The target was a DUF2180 family protein.

Target sequence: MTITNTEEEKYYCKYCGKSSSSESLLWQCLCQNNPEGKNHVAYEGNKKSKYQCVYCGEEYCSINSLTKVLCEKNTEGKYHVPYEGNEKEMYSCKYCGSSYYTIKELTSELCLRNPKGKFHVPAK

Starting minibinder sequence: SELMRRAQIVRDARALIARAEELIRLADPKENAVQEARSEVEKMKNMIADPNYDMEEARALMEFIGENAREIERLLQ

In silico complex, binder last:
């Protein structure tokens, strides 16, 4: 037996979870969940067993399931958006540099320097 | 053969376009699925008008249209 059959790589939109084997098609098609533009944007982080929302730290088993759930802390859009950085021992806020052990802990604390919302947001 | 496969993709795409356009006409134009499907349908029409269209991109775009069409169907029930 061999396992040399390779699965086609899939790209996932970080805003809505739509997948395609063609990254270029994602960039060409309208995504209503994208608060900054009109088209899909591929998730560019590492593949993980669990993904965390960049705004609130909630965990989901897939980008698709994560992007289907409303996120109260996402003031620019409506839904969770996956954190695209690697797993770390400490996460720092991209606005003020404060550090916490988990994304969930970091995003639970107020950030006076965040111009878009109330809470810290992790830097990659 | 490739010619037969390309012809079948075009026939399937045209059927999907027709169905999607009917659903779009019936649904609330403010729904996200409707707005996305309208844009995707226009792109599909342009893609298959080129006889040298990329078959894999066409199949992927038909999947996008199909997903939004099913969501519109759900909304209309």
């Amino acid at each position: 037996m061999t396992i040399t059959n390779t699965e086609e790589e899939k790209y996932y939109c970080k805003y809505c979870g739509k997948s395609s084997s063609s990254e270029s098609l994602l960039w060409q098609c309208l995504c209503q969940n994208n608060p900054e533009g009109k088209n899909h944007v591929a998730y560019e982080g590492n593949k993980k067993s669990k993904y965390q929302c960049v705004y609130c730290g909630e965990e989901y088993c897939s980008i698709n399931s994560l992007t289907k759930v409303l996120c109260e802390k996402n003031t620019e859009g409506k839904y969770h958006v996956p954190y695209e950085g690697n797993e770390k021992e400490m996460y720092s806020c991209k606005y003020c540099g404060s550090s916490y052990y988990t994304i969930k802990e970091l995003t639970s604390e107020l950030c006076l320097r965040n111009p878009k919302g109330k809470f810290h947001v992790p830097a990659k | 053969s490739e010619l037969m496969r390309r012809a079948q993709i075009v026939r399937d795409a045209r059927a999907l376009i027709a169905r999607a356009e009917e659903l779009i006409r019936l649904a609330d134009p403010k729904e996200n699925a409707v707005q996305e499907a309208r844009s995707e349908v226009e792109k599909m029409k342009n893609m298959i008008a080129d006889p040298n269209y990329d078959m894999e991109e066409a199949r992927a775009l038909m999947e996008f249209i199909g997903e939004n069409a099913r969501e519109i169907e759900r909304l209309l029930q």

All structures and binding outcomes described here were predicted by computation, and none was measured.

## Variant 1: S39V

Our calculations indicated that S39V disfavored complex formation with the target. S39, on the binder's second helix, had rested against target L30, but with valine there the binder could not be placed reliably. Valine lacks the hydroxyl and branches close to the backbone, and either difference may have been responsible. The starting sequence remained the working design.

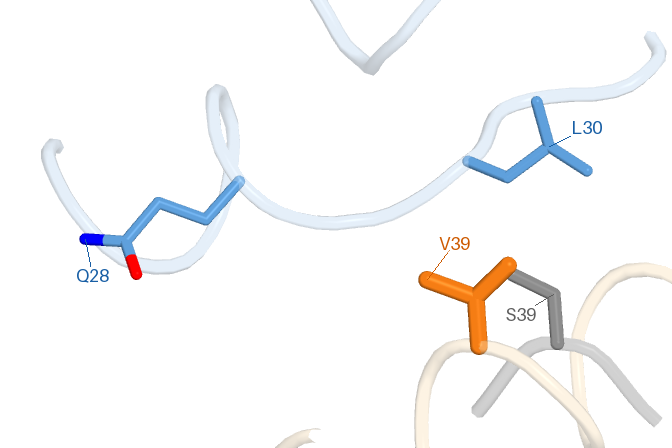
S39V beside target Q28 and L30, with the old side chain in gray, the new one in orange and target residues in blue. Throughout, dashed lines are the polar contacts of just the one model drawn; the text follows the consensus of the predictions, so the two can differ.

## Variant 2: N32D/A69I

For N32D/A69I, the call was that predicted binding stayed about flat. On helix 2, aspartate lay against target Q32 just as the similarly shaped asparagine had. Position 69, on helix 3, made no consistent contact with the target as either alanine or isoleucine. Neither substitution was kept.

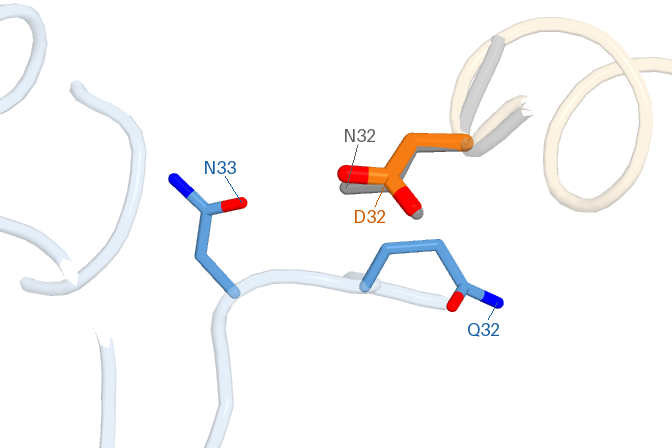
Binder substitution N32D with target Q32 and N33.

## Variant 3: L61I

With L61I made to the binder, the modelled outcome was a steep decline in binding. L61 on helix 3 had formed a hydrophobic contact with target L25, and the variant had no dependable bound structure. Because leucine and isoleucine are isomers, the likely issue was side-chain shape: equal volume does not guarantee equal fit. Leucine stayed.

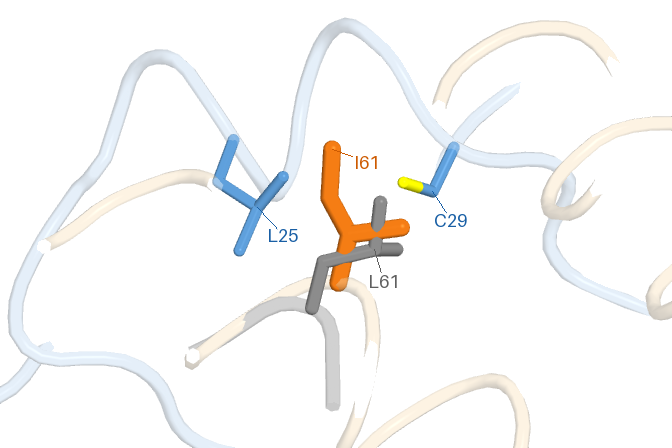
L61I with target L25 and C29.

## Variant 4: E56G

As a result of E56G, predicted affinity was neither gained nor lost. This helix 3 position had no lasting contact with the target before or after. Glycine generally destabilizes helices, but no such cost was evident here. The working design retained E56.

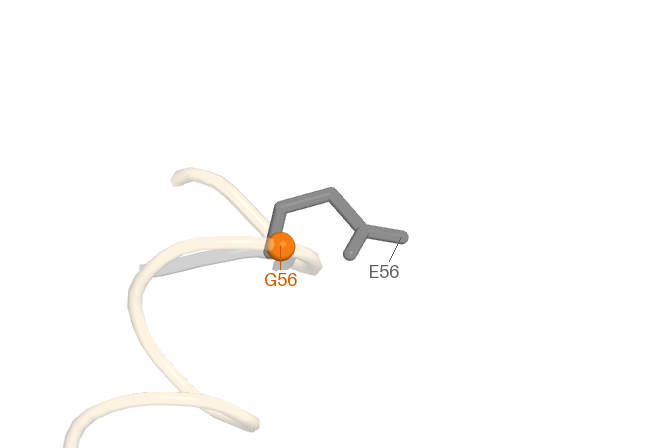
E56G, with no target residue near enough to be drawn.

## Variant 5: E40S/F64W

Calculations indicated that E40S/F64W strongly disfavored complex formation. E40 on helix 2 had only grazed target K18, whereas F64 on helix 3 had nestled among target K18, S20, L25, L26 and C29. The variant yielded no convincing complex. Tryptophan's larger ring may not have fitted that site, although its effect could not be separated from the loss of glutamate. Both substitutions were dropped.

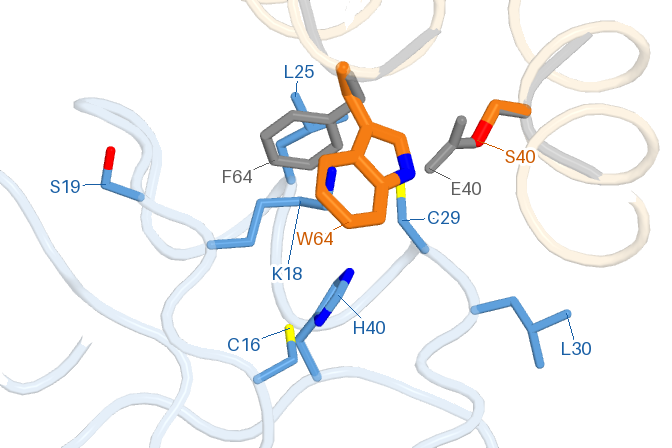
E40S/F64W laid onto the earlier design's pose, with target residues including K18, S19, L25, C29 and L30.

## Variant 6: Q35S

The prediction for Q35S was essentially level binding. Q35 on helix 2 had both touched and hydrogen-bonded to target Q32, and the shorter serine kept the contact without the bond. That bond apparently contributed little, as often happens when water can satisfy the same polar groups. The substitution was not carried forward.

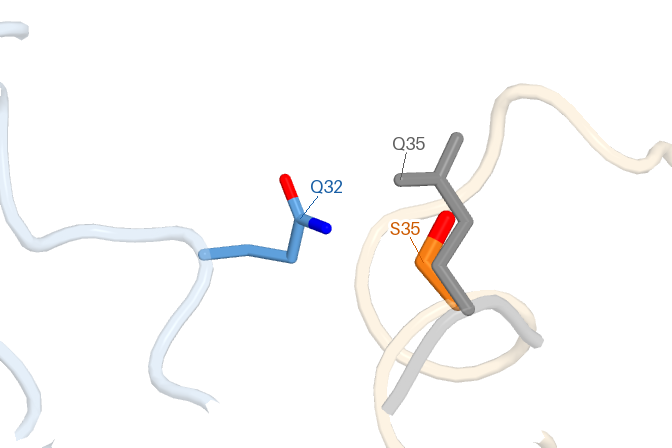
Q35S with target Q32.

## Variant 7: E57R

The binder received E57R, and the computed outcome was a decline in binding. E57 on helix 3 had hydrogen-bonded to target S24, while the arginine variant's position on the target was uncertain. A carboxylate readily accepts a hydrogen bond from serine, and a longer, positively charged donor was plausibly a poor replacement. E57 was retained.

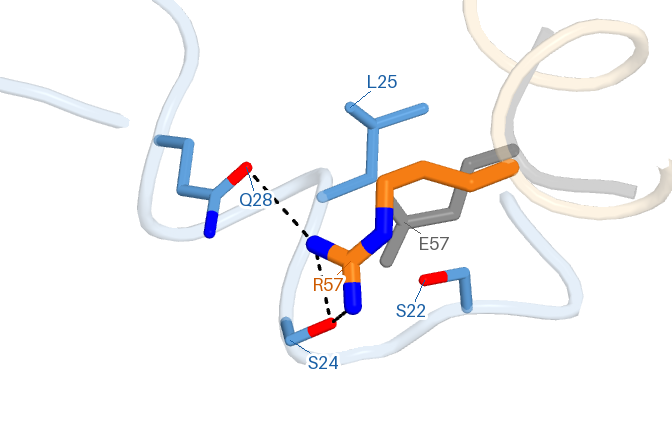
E57R with target S22, S24, L25 and Q28.

## Variant 8: S39L/K43M

As a result of S39L/K43M, predicted affinity fell. On helix 2, S39 had contacted target L30, and K43 had lain along target Q28 and C29, hydrogen-bonding to the former. With both made nonpolar, no reliable binding mode emerged. The result echoed S39V, but either substitution could have caused it, and neither was kept.

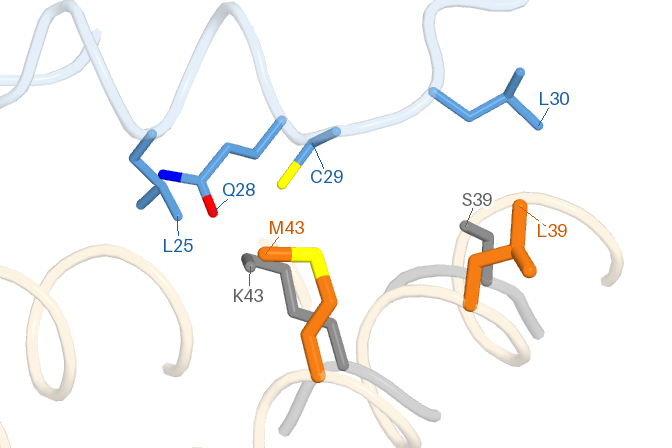
S39L/K43M with target L25, Q28, C29 and L30.

## Variant 9: E67N

By our calculations, E67N made complex formation less favorable. E67 on helix 3 had formed a salt bridge with target K18, which a short, neutral asparagine cannot reproduce. The variant could not be positioned with confidence, so losing that charge pair was only a probable explanation. The working design was unchanged.

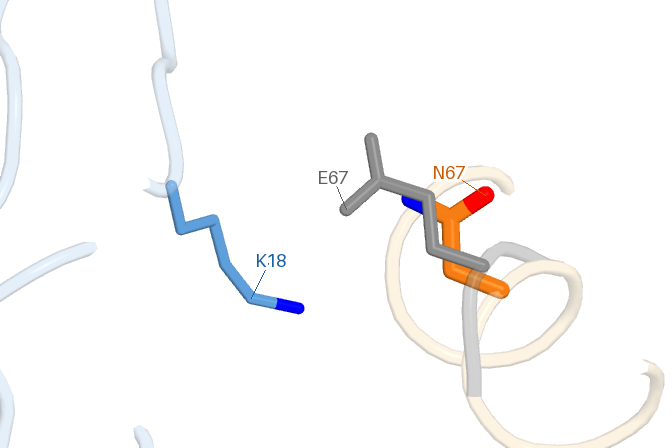
E67N with target K18.

## Variant 10: S39N

The call for S39N was that modelled binding held steady. Asparagine preserved the contact with target L30 and added a hydrogen bond to its backbone, without a net benefit. Set beside the valine and leucine variants, this suggested that binder position 39 accommodated polar side chains more readily than hydrophobic ones. Serine remained in place.

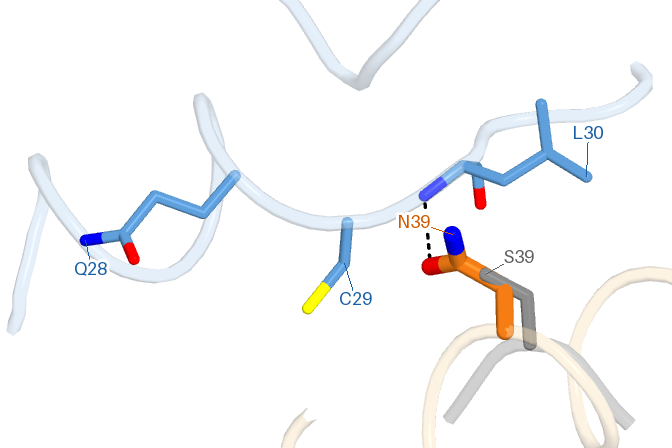
S39N with target Q28, C29 and L30.

## Variant 11: A60V

When A60V was introduced, the predicted outcome was an improvement in binding. A60 on helix 3 had scarcely reached target S20 and L25, whereas valine settled against target S22 and L25. The larger side chain probably filled space that alanine left open, and the gain came even though binder L61 lost its contact with target L25. This variant became the working design.

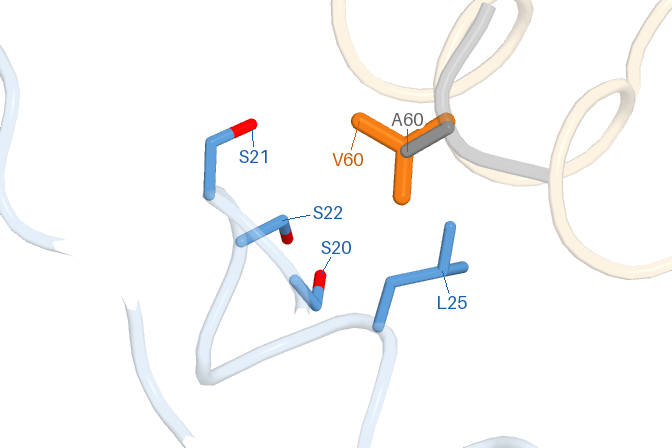
A60V with target S20, S21, S22 and L25.

## Variant 12: K43L/V60D

With K43L/V60D, the binder gained predicted affinity. L43 still touched target Q28 but lacked lysine's hydrogen bond. D60 traded valine's contacts for one with target S20, and hydrogen-bonded to both that serine and the backbone of target S21. A short carboxylate suits a serine-rich stretch, where hydroxyls and backbone amides offer donors.

Elsewhere, target K18 exchanged its salt bridge with binder E67 for bridges with binder E36 and E40. Binder E57 came against target S22, and binder F64 lost contact with target S20. Neither substitution was tested alone, so the credit belonged to the pair, and both entered the working design.

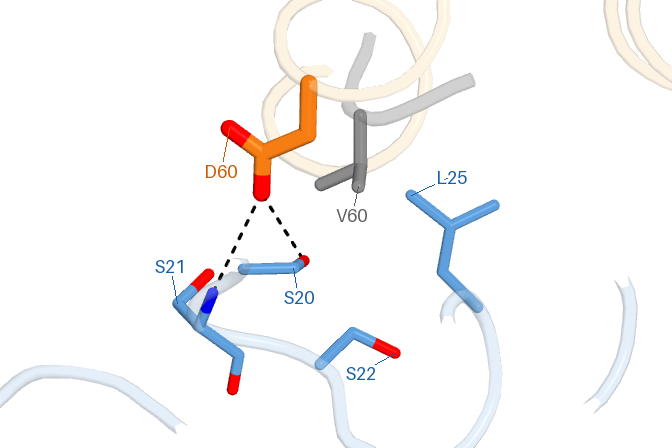
V60D with target S20, S21, S22 and L25.

## Variant 13: E57F

Our calculations showed E57F to be strongly unfavorable for complex formation. In the working design, E57 had hydrogen-bonded to target S22 and leaned on both S22 and L25. Phenylalanine kept only the L25 contact. A new contact between binder E40 and target C29, and a hydrogen bond between binder D60 and target S21, did not compensate. Together with E57R, this pointed to a need for an acidic hydrogen-bond acceptor here, and glutamate stayed.

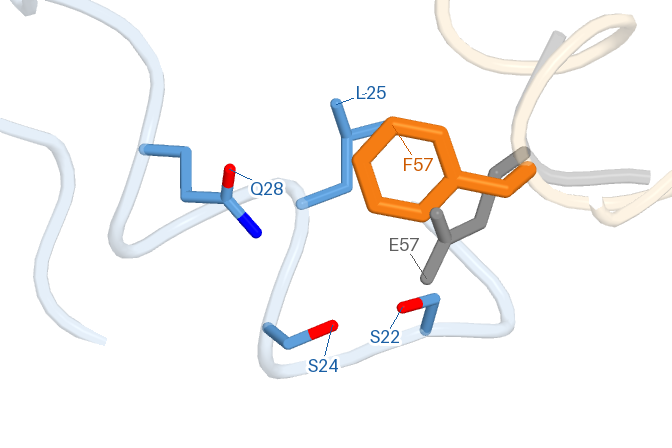
E57F with target S22, S24, L25 and Q28.

## Variant 14: N32Q/D60Q

For N32Q/D60Q, predicted binding was sharply down. Binder position 32 still met target Q32, and Q60 preserved aspartate's contacts while adding a hydrogen bond to target S21, so the local contacts did not explain the drop.

Farther away, target K18 lost its bridges to binder E36 and E40 and paired again with binder E67. Binder E57 left target L25, while binder E36 picked up target C31. The charge or short reach of D60 may have supported the previous arrangement, though N32Q could also have contributed. The pair was discarded.

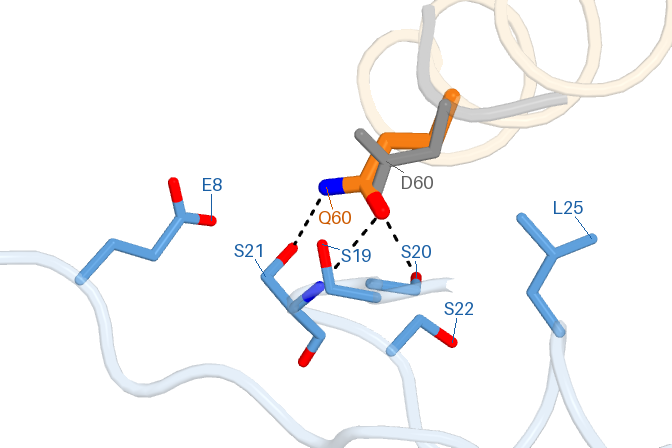
D60Q with target residues including S19, S20, S21, S22 and L25.

## Variant 15: L43V

L43V was made on helix 2, and the computed result was improved binding. Leucine had contacted only target Q28, while valine met both Q28 and C29. Nearby, binder E40 reached target C29, and binder S39 gained contact with target L30 and a hydrogen bond to its backbone. The smaller side chain may have let helix 2 sit more snugly against this target loop. Helix 3 gave up the contacts of E57 with target L25 and of F64 with target C29. V43 joined the working design.

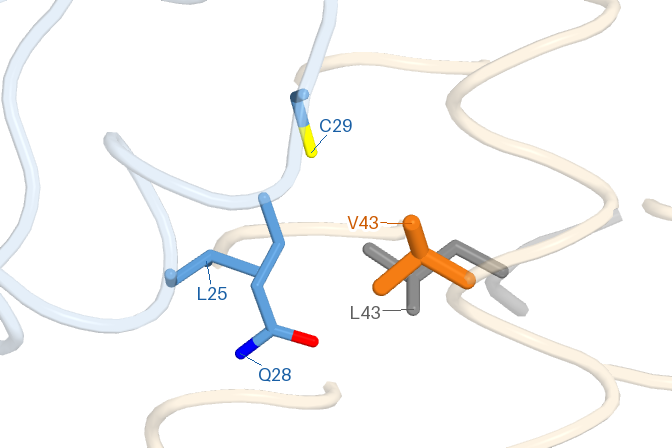
L43V with target L25, Q28 and C29.

## Variant 16: E36L/N68Y

As a result of E36L/N68Y, much predicted affinity was lost. E36 on helix 2 had formed a salt bridge with target K18 and a hydrogen bond to the backbone of target Q32. Leucine touched target L30 and Q32 but could make neither polar interaction. On helix 3, N68 had only brushed target K18, and tyrosine merely skimmed K18 and Q32.

Binder N32 and S39 also lost their hold on target Q32 and L30, respectively, although binder E57 regained target L25. Removing the glutamate seemed the likelier cause, but it was not tested separately. Neither substitution was kept.

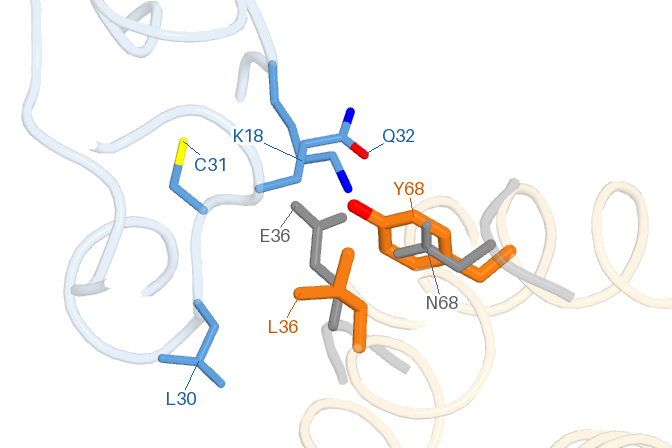
E36L/N68Y with target K18, L30, C31 and Q32.

## The final design

The best design overall was variant 15: SELMRRAQIVRDARALIARAEELIRLADPKENAVQEARSEVEVMKNMIADPNYDMEEARDLMEFIGENAREIERLLQ

It differed from the start by K43V/A60D, and its predicted binding was far better, with a confidently modelled interface.

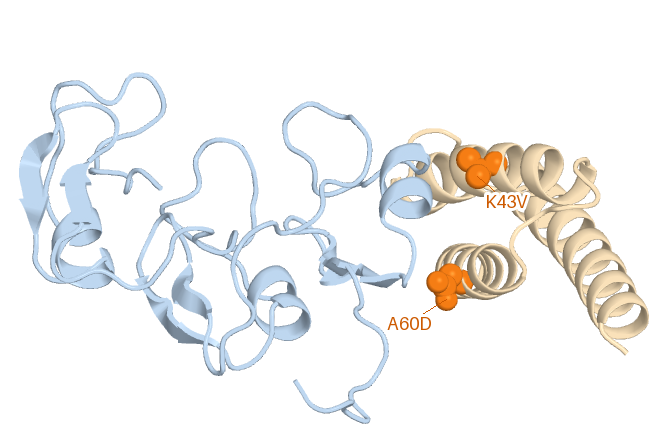
The whole final complex, with the target in pale blue, the binder in pale orange and side chains that differ from the start as orange spheres.

## What this target wants from a binder

On helix 3, the predictions favored a hydrophobic center with acidic neighbors. Binder L61 and F64 both met target L25, and F64 also reached target K18, S19 and L26. Beside them, binder D60 and E57 hydrogen-bonded to the target's serines from S20 to S22.

On helix 2, they favored a compact valine at position 43 against target Q28 and C29, and a small polar residue at 39 beside target L30. Glutamates at 36 and 40 paired with target K18, a role that binder E67 had played earlier. Binder N32 added a contact with target Q32, where aspartate was also tolerated.

The predictions argued against isoleucine at binder position 61, arginine or phenylalanine at 57, valine at 39 and, in the starting design, asparagine at 67. With less certainty, because each came with a second substitution, they also argued against tryptophan at 64, glutamine at 60 and leucine at 36.